Tuning a minibinder against a Virgibacillus gamma-glutamylcyclotransferase family protein

The starting design is a 78-residue minibinder that lays two helices against a gamma-glutamylcyclotransferase family protein from Virgibacillus. Every structure and every effect on binding described here is computed, not measured.

Target sequence: MSEKYMVFVYGTLRKEESNNEFLANSRLVAEGAWTAGKLYSTTSYYPVLEKYKYGKVYGELYEVTKDKLEELDVLEGYIGEGKNNLYDRIEQTIFTDKASWLAYLYVMSIKSMEMRLSVIESGDWKRHVP

Starting binder: NYLFMIFRLETIHDNIGDAELAIKFVRVIQRQLAESGDESEVGREAKRTLEEILEALERGNLDDALELIERLKEIFRQ

Folding the sequences together gives this model.
């Protein structure tokens, strides 16, 4: 049996967003999911999530293979723990109306903090108006 | 605005010792540049330079790849 990983996506990887095709063959576990954090837009029209104990960021939960996780790491510029990553990959609890899961997500790093950021107060990239 | 692509190039520079990973990062930049529809002179020069970077990485010419990466960062800063 191949190993599977849970990934929470909140931006361009979401259903009907520009990068969702990376997940076309991955199982959508939950379409309505959320996690703690603060959501920002960048000047390059990409969202970034800041790890933050309070606040709420909406997204989707996918089950992916190890190979797919590696493809997502490349897309998000994650090299490894403690490296000069474009986005860091962390694990944290993801909630739905029915359950919770521990899942990977890509979050603000030191490098991505150098970008100009605007708060998305709704916590929902799909409700963001540019 | 090429700031995000400059950041990706810096990630490649800092991790050049893993050539296969570096090649994957270059291809992400190529994809994003193509998707942007950028037909500017900067965009065209960047596309050519990205191909040179790939060629250098595939040959194991890491010093050449690093020089080309720095040149591409300057192209993006124009």
């Amino acid at each position: 049996m191949s190993e599977k990983y849970m990934v929470f996506v909140y931006g361009t990887l979401r259903k009907e967003e520009s990068n969702n095709e990376f997940l076309a063959n991955s199982r959508l576990v939950a379409e309505g999911a959320w996690t703690a954090g603060k959501l920002y837009s960048t000047t390059s029209y990409y969202p970034v999530l800041e790890k933050y104990k309070y606040g709420k960021v909406y997204g989707e939960l996918y089950e992916v293979t190890k190979d797919k996780l590696e493809e997502l790491d490349v897309l998000e510029g994650y090299i490894g723990e403690g490296k000069n990553n474009l986005y860091d990959r962390i694990e944290q609890t993801i909630f739905t109306d029915k359950a919770s899961w521990l899942a990977y997500l890509y979050v603000m790093s030191i490098k991505s903090m150098e970008m100009r950021l605007s708060v998305i107060e709704s916590g929902d990239w799909k409700r963001h108006v540019p | 605005n090429y700031l995000f692509m400059i950041f990706r190039l810096e990630t490649i520079h800092d991790n050049i010792g893993d050539a296969e990973l570096a090649i994957k990062f270059v291809r992400v930049i190529q994809r994003q540049l193509a998707e942007s529809g950028d037909e500017s002179e900067v965009g065209r020069e960047a596309k050519r330079t990205l191909e040179e970077i790939l060629e250098a990485l595939e040959r194991g010419n890491l010093d050449d790849a690093l020089e080309l990466i720095e040149r591409l960062k300057e192209i993006f800063r124009q």

On the binder's first helix, Phe4 and Phe7 share a patch around target Leu86 and Met115, Arg8 and Asp14 make hydrogen bonds, and Thr11 and Asn15 touch target Ile79. On the second, Leu21 and Phe25 also meet Ile79, while Lys24, Phe25 and Val28 gather around target Val74. Further along, binder Arg31 pairs with target Glu21, and binder Gln32 hydrogen-bonds to target Tyr46. Each variant swaps binder residues in the best design so far, called the reference.

1. What's the binding verdict on Phe4→Tyr? Indifferent: no real change is predicted. Both rings rest against target Tyr46, Leu86, Tyr87 and Met115, so the added hydroxyl seems to fit without contributing anything. Phe4 stays.

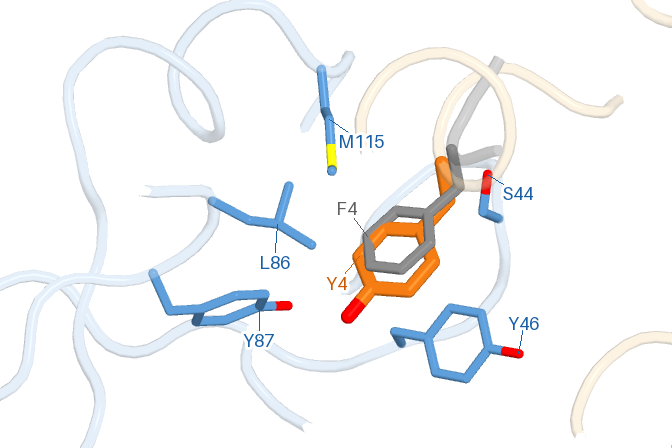
Phe4→Tyr, with the old side chain gray, the new one orange, and target residues including Tyr46, Leu86 and Met115 blue. Dashes in these pictures mark polar contacts in a single prediction; the text counts only contacts that most of the models share.

2. How does Leu21→Tyr with Phe25→Asn compare with the reference? It probably underperforms by a wide margin. Leu21 touches target Ile79, and Phe25 covers target Val74, Gly77 and Ile79, but the variant cannot be placed reliably. Trading a broad nonpolar ring for a small amide is a plausible cause, though the two swaps are not separated.

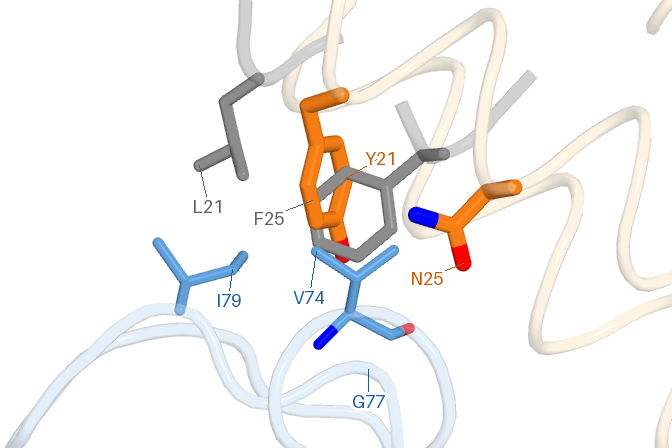
Leu21→Tyr and Phe25→Asn beside target Val74, Gly77 and Ile79.

3. Does Asp14→Val weaken or strengthen the association? It weakens it, in the prediction. Asp14 hydrogen-bonds to target Asn84, which a valine side chain cannot do. That loss may matter here, but the variant has no dependable pose to confirm it.

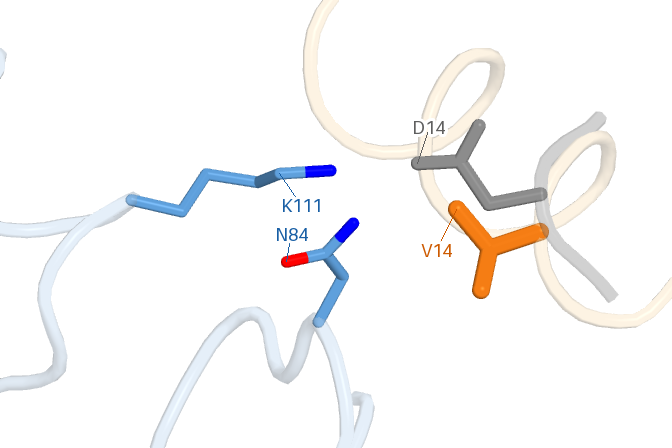
Asp14→Val laid onto the reference pose, near target Asn84 and Lys111.

4. Would you keep Asn1→Leu with Arg8→Tyr, or drop it? Drop it; predicted binding suffers. Asn1, in a loop, only grazes target Thr43 and Ser44, whereas Arg8 hydrogen-bonds to the backbone of target Leu75 and leans on Leu86. Arg8 apparently has more to lose, but the swaps come together and the new placement is uncertain.

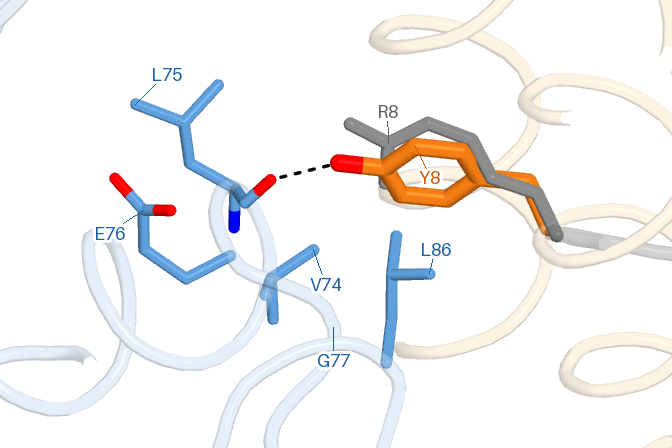
Arg8→Tyr near target Val74, Leu75 and Leu86.

5. What's the verdict on Phe7→Tyr? Modelled binding hardly moves. The ring keeps its contacts with target Leu86, Lys111 and Met115, while packing against target Glu114 gives way to a hydrogen bond. That bond may only repay the cost of taking the hydroxyl away from water. Phe7 stays.

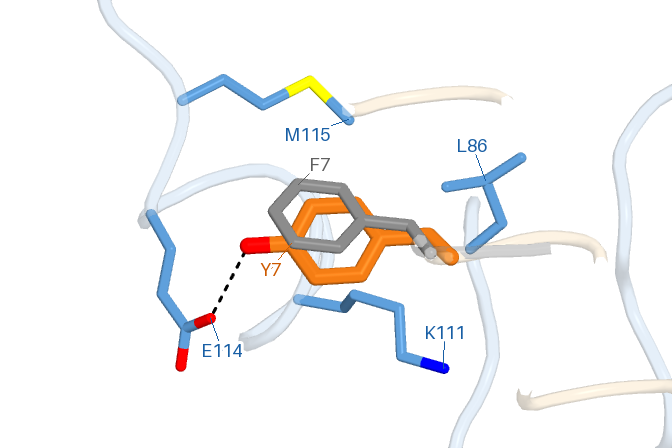
Phe7→Tyr among target Leu86, Lys111, Glu114 and Met115.

6. How does Phe4→Leu measure up to the reference? It probably matches it. Leucine still touches target Tyr46 and Leu86, though it no longer reaches Tyr87 or Met115. This suggests that a sizeable nonpolar side chain suffices here, with or without a ring. The reference is unchanged.

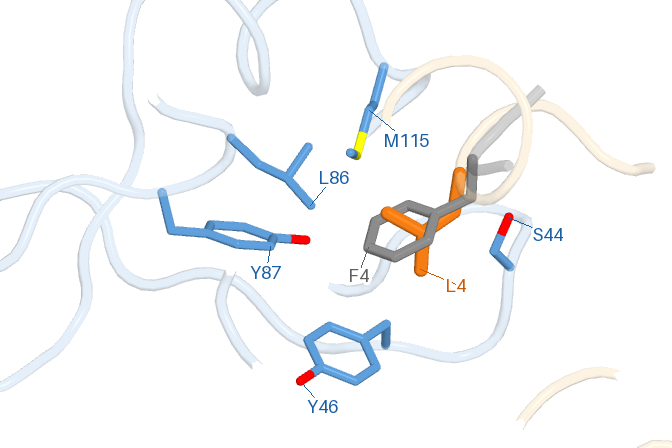
Phe4→Leu with target Tyr46, Leu86, Tyr87 and Met115.

7. Do Phe4→Val and Asp14→Asn together weaken or strengthen the association? They are predicted to weaken it. Valine may be too short to cover target Tyr46 and Leu86 as Phe4 does, and asparagine removes the charge facing target Asn84. No trustworthy pose emerges, and neither swap can be singled out.

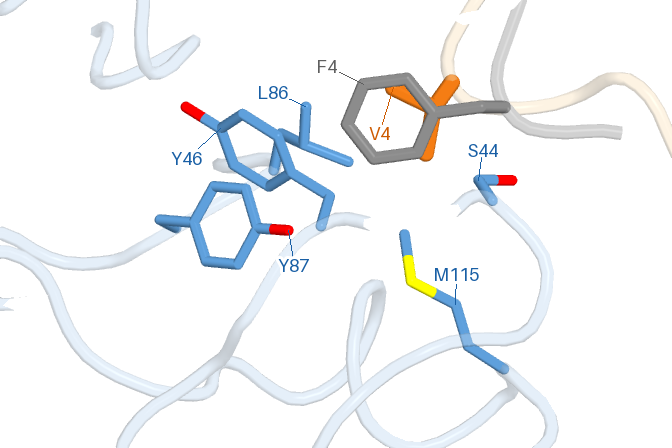
Phe4→Val with target Tyr46, Leu86 and Met115.

8. Would you keep or drop Val28→Gly? Drop it; computed binding suffers badly. Val28 sits on the second helix against target Val74, and the variant finds no settled placement. Glycine removes the side chain and tends to loosen helices, so both packing and shape may be harmed.

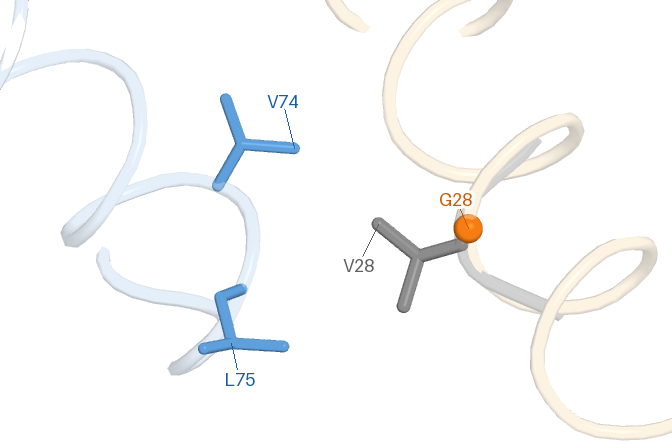
Val28→Gly laid onto the reference pose, by target Val74 and Leu75.

9. What's the binding verdict on Arg31→Ile? Indifferent: no real change is expected. Arg31 forms a salt bridge with target Glu21 and rests on Phe22, while isoleucine makes no lasting contact. The bridge therefore seems to add little, as is common for charge pairs open to water. Arg31 stays.

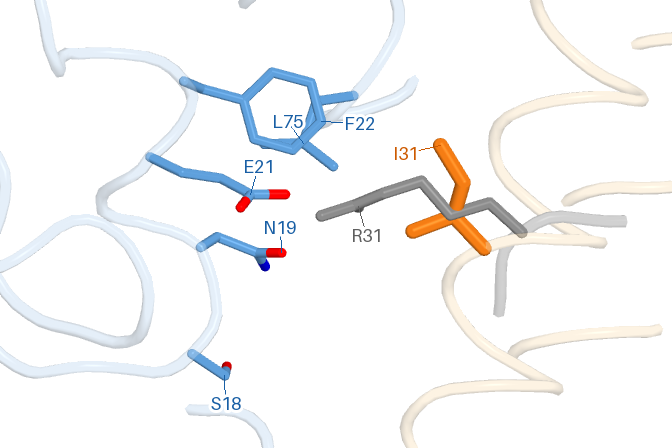
Arg31→Ile near target Asn19, Glu21 and Phe22.

10. How does Arg8→His fare against the reference? It probably underperforms. Arginine is long enough to lie along target Leu86 and donate a hydrogen bond to the Leu75 backbone. Histidine, shorter and mostly neutral, may be unable to do both, although its own contacts cannot be assigned reliably.

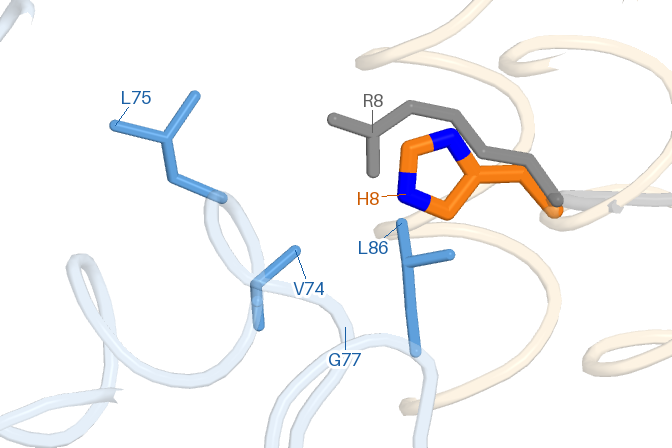
Arg8→His laid onto the reference pose, near target Leu75 and Leu86.

11. Does Val28→Phe weaken or strengthen the association? It weakens it greatly, by the prediction, and leaves the pose uncertain. A large ring may crowd target Val74 where valine fits neatly. Taken with the glycine variant, this suggests a narrow size range at position 28.

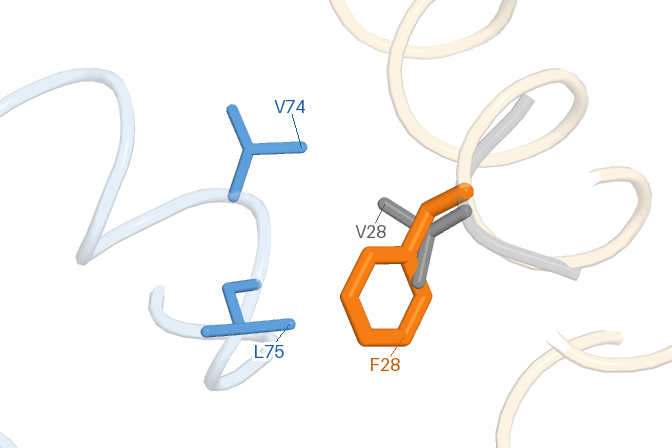
Val28→Phe laid onto the reference pose, by target Val74 and Leu75.

12. Would you keep Thr11→Val or drop it? Keep it; predicted binding improves. Threonine touches target Ile79, and valine touches both Ile79 and Leu86. Exchanging a hydroxyl for a methyl preserves the branched shape and likely suits these two nonpolar neighbors better. This variant becomes the reference.

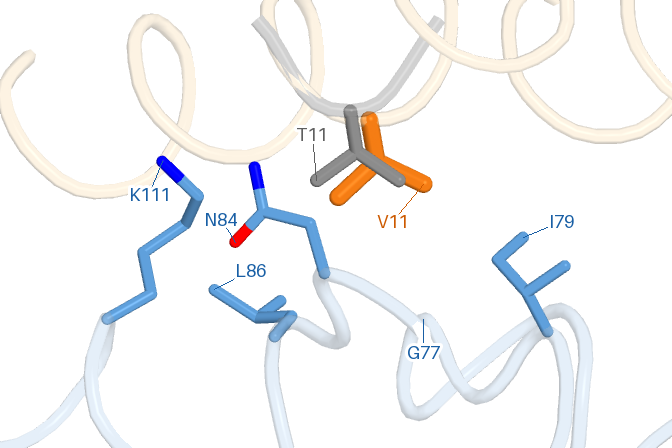
Thr11→Val with target Ile79, Asn84 and Leu86.

13. What's the verdict on Arg8→Tyr by itself? Unfavorable: weaker binding is predicted. Tyrosine keeps the contact with target Leu86 and adds Gly77, but its hydrogen bond goes to the backbone of Val74 instead of Leu75. Binder Phe25 gains target Gly77, while binder Phe7 loses Leu86. The shifted bond, disturbed packing or missing charge could each contribute.

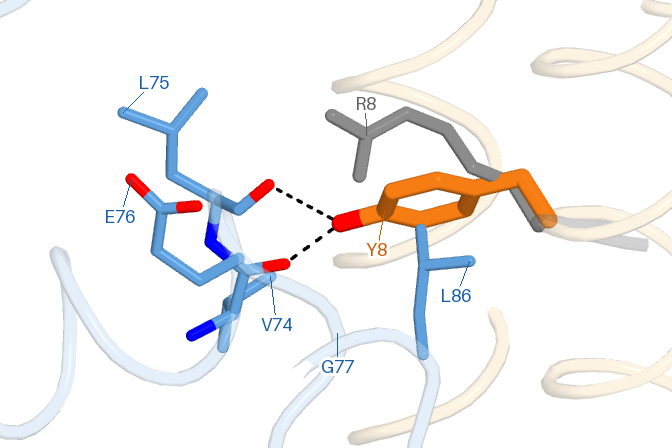
Arg8→Tyr beside target Val74, Leu75, Gly77 and Leu86.

14. How does Phe4→Met with Leu21→Tyr compare with the reference? It probably outperforms it, and both swaps are carried forward. Flexible Met4 keeps target Tyr46 and Met115, trading Leu86 and Tyr87 for Ser44. The larger Tyr21 settles against target Ile79, which Leu21 only skims in the reference. Elsewhere, binder Asp14 loses its hydrogen bond to target Asn84, binder Asn15 gains one to that residue's backbone, and binder Val11 slips off Ile79. The gain may reflect this broader resettling, and neither swap can take the credit alone.

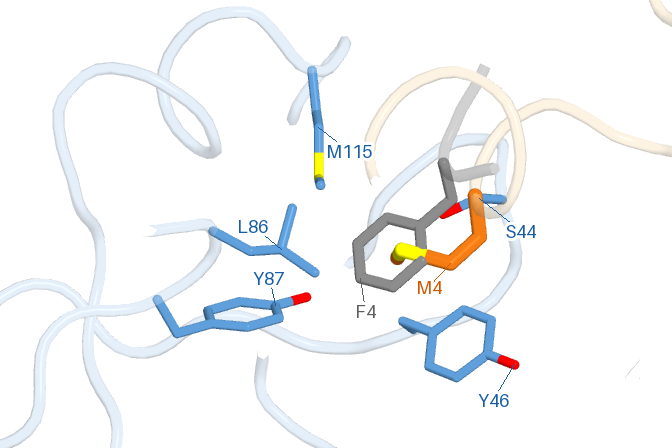
Phe4→Met with target Ser44, Tyr46 and Met115.

15. Does Leu3→Phe weaken or strengthen the association? It is expected to do neither. Both side chains merely brush target Thr43 and Ser44, so the ring seems to find little to hold. Binder Asn1 gains a hydrogen bond to Ser44 without evident benefit. Leu3 stays.

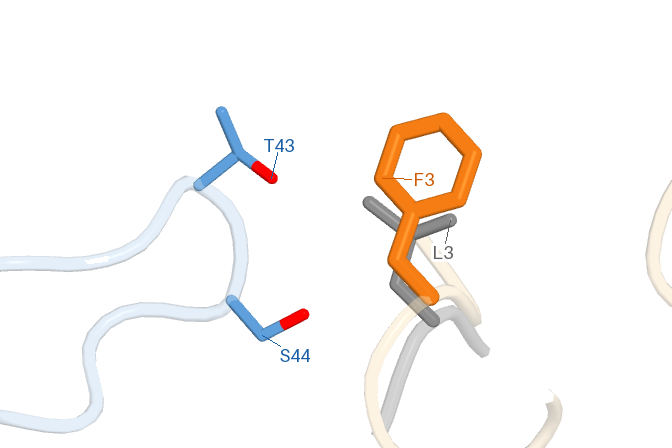
Leu3→Phe near target Thr43 and Ser44.

16. Would you keep or drop Asn15→Val? Keep it; modelled binding improves. Valine gives up the hydrogen bond to the backbone of target Asn84 but stays on Ile79. Among other shifts, binder Val11 moves from target Leu86 back to Ile79, binder Phe7 regains Leu86, and binder Glu10 no longer sits close to the like charge of target Glu114. Nonpolar cover for Ile79 appears to be worth more than the lost bond. This is the new reference.

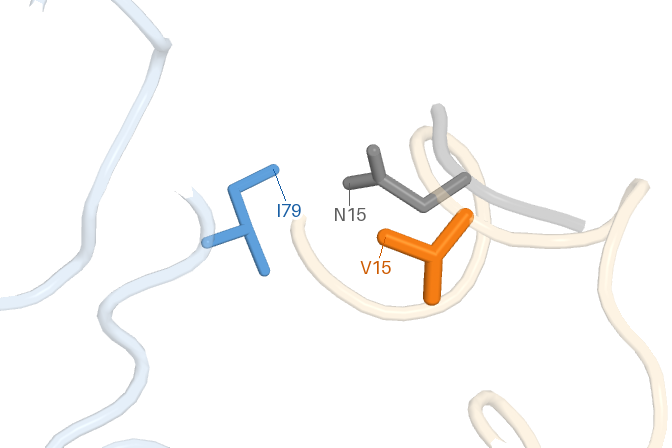
Asn15→Val beside target Ile79, with the old binder laid onto the new pose.

17. What's the binding verdict on Val11→Ala with Gln32→His? Unfavorable: much weaker binding is predicted. Alanine still touches target Ile79, and histidine retains the hydrogen bond to target Tyr46 while also pressing against it. Binder Tyr21 even gains contacts with target Glu70 and Val74. These contacts do not explain so large a loss, and either swap could be responsible.

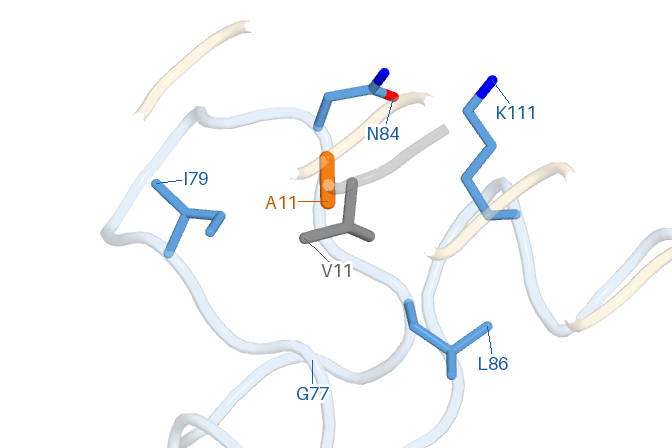
Val11→Ala with target Gly77, Ile79 and Leu86.

18. How does Val28→Lys with Gln32→Lys stand against the reference? It probably falls far short. Val28 touches target Val74 and Leu75, whereas Lys28 keeps only Leu75. Lys32 loses the hydrogen bond to target Tyr46 and scarcely meets the surface. Two long, charged side chains without acidic partners likely suit this region poorly, though their shares of the loss are unknown.

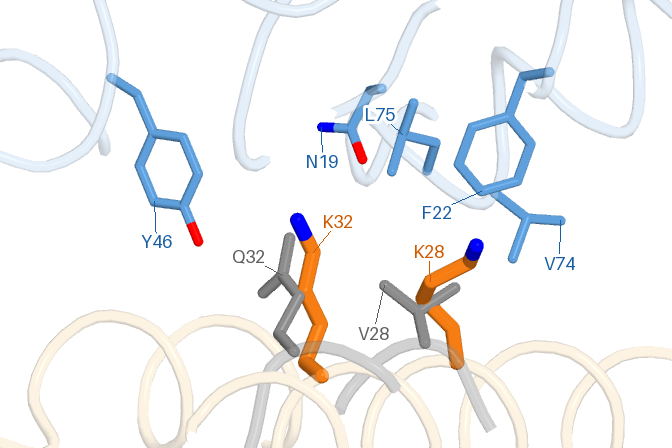
Val28→Lys and Gln32→Lys near target Tyr46, Val74 and Leu75.

19. Do Glu10→Trp and Tyr21→Trp together weaken or strengthen the association? They weaken it sharply, as computed. Trp10 gives up a salt bridge with target Lys111 and finds no stable contact. Where Tyr21 only grazes the target, Trp21 spreads over its Asp73, Val74, Gly77, Tyr78 and Ile79 and hydrogen-bonds to the Val74 backbone. The binder sits differently, however, so these added contacts may come at the expense of the overall fit.

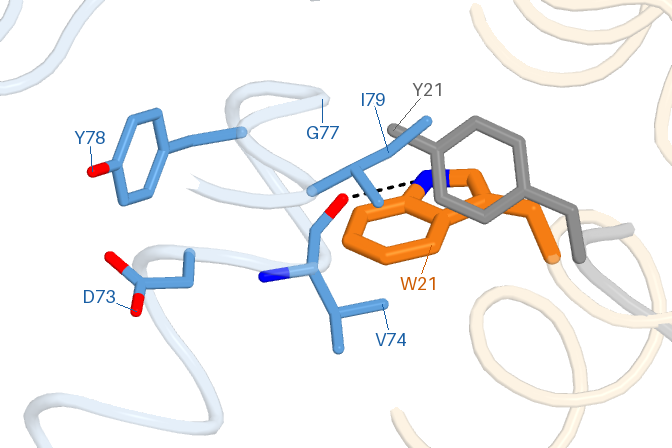
Tyr21→Trp near target Val74, Tyr78 and Ile79, with the old binder laid onto the new pose.

The best design overall is variant 16, which carries Phe4→Met, Thr11→Val, Asn15→Val and Leu21→Tyr. Its predicted binding is far better than that of the starting design, and its interface is modelled with confidence.

Final binder: NYLMMIFRLEVIHDVIGDAEYAIKFVRVIQRQLAESGDESEVGREAKRTLEEILEALERGNLDDALELIERLKEIFRQ

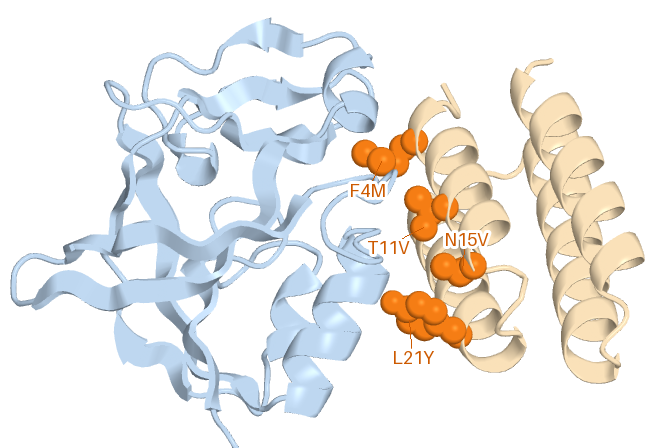
The final complex, with the target pale blue, the binder pale orange, and side chains that differ from the start as orange spheres.

For this target, the predictions favor nonpolar cover over its Ile79, Leu86 and Met115. On the binder's first helix, that means valines at positions 11 and 15, an aromatic ring at 7, and a sizeable nonpolar side chain at 4, where leucine and tyrosine match phenylalanine and methionine improves the design when paired with Tyr21. Arginine at 8, bonded to the backbone of target Leu75, is favored over histidine or tyrosine.

On the second helix, the favored design keeps Phe25 across target Val74, Gly77 and Ile79, compact Val28 against target Val74 and Leu75, and Gln32 bonded to target Tyr46, although positions 25 and 32 are tested only in paired swaps. Binder positions 3 and 31 appear forgiving. The predictions argue against glycine or a bulky ring at 28, lysines at 28 and 32 together, valine at 14, and tryptophans at 10 and 21 together. Side chains sized to the surface they meet tend to fare better than those that simply add contacts.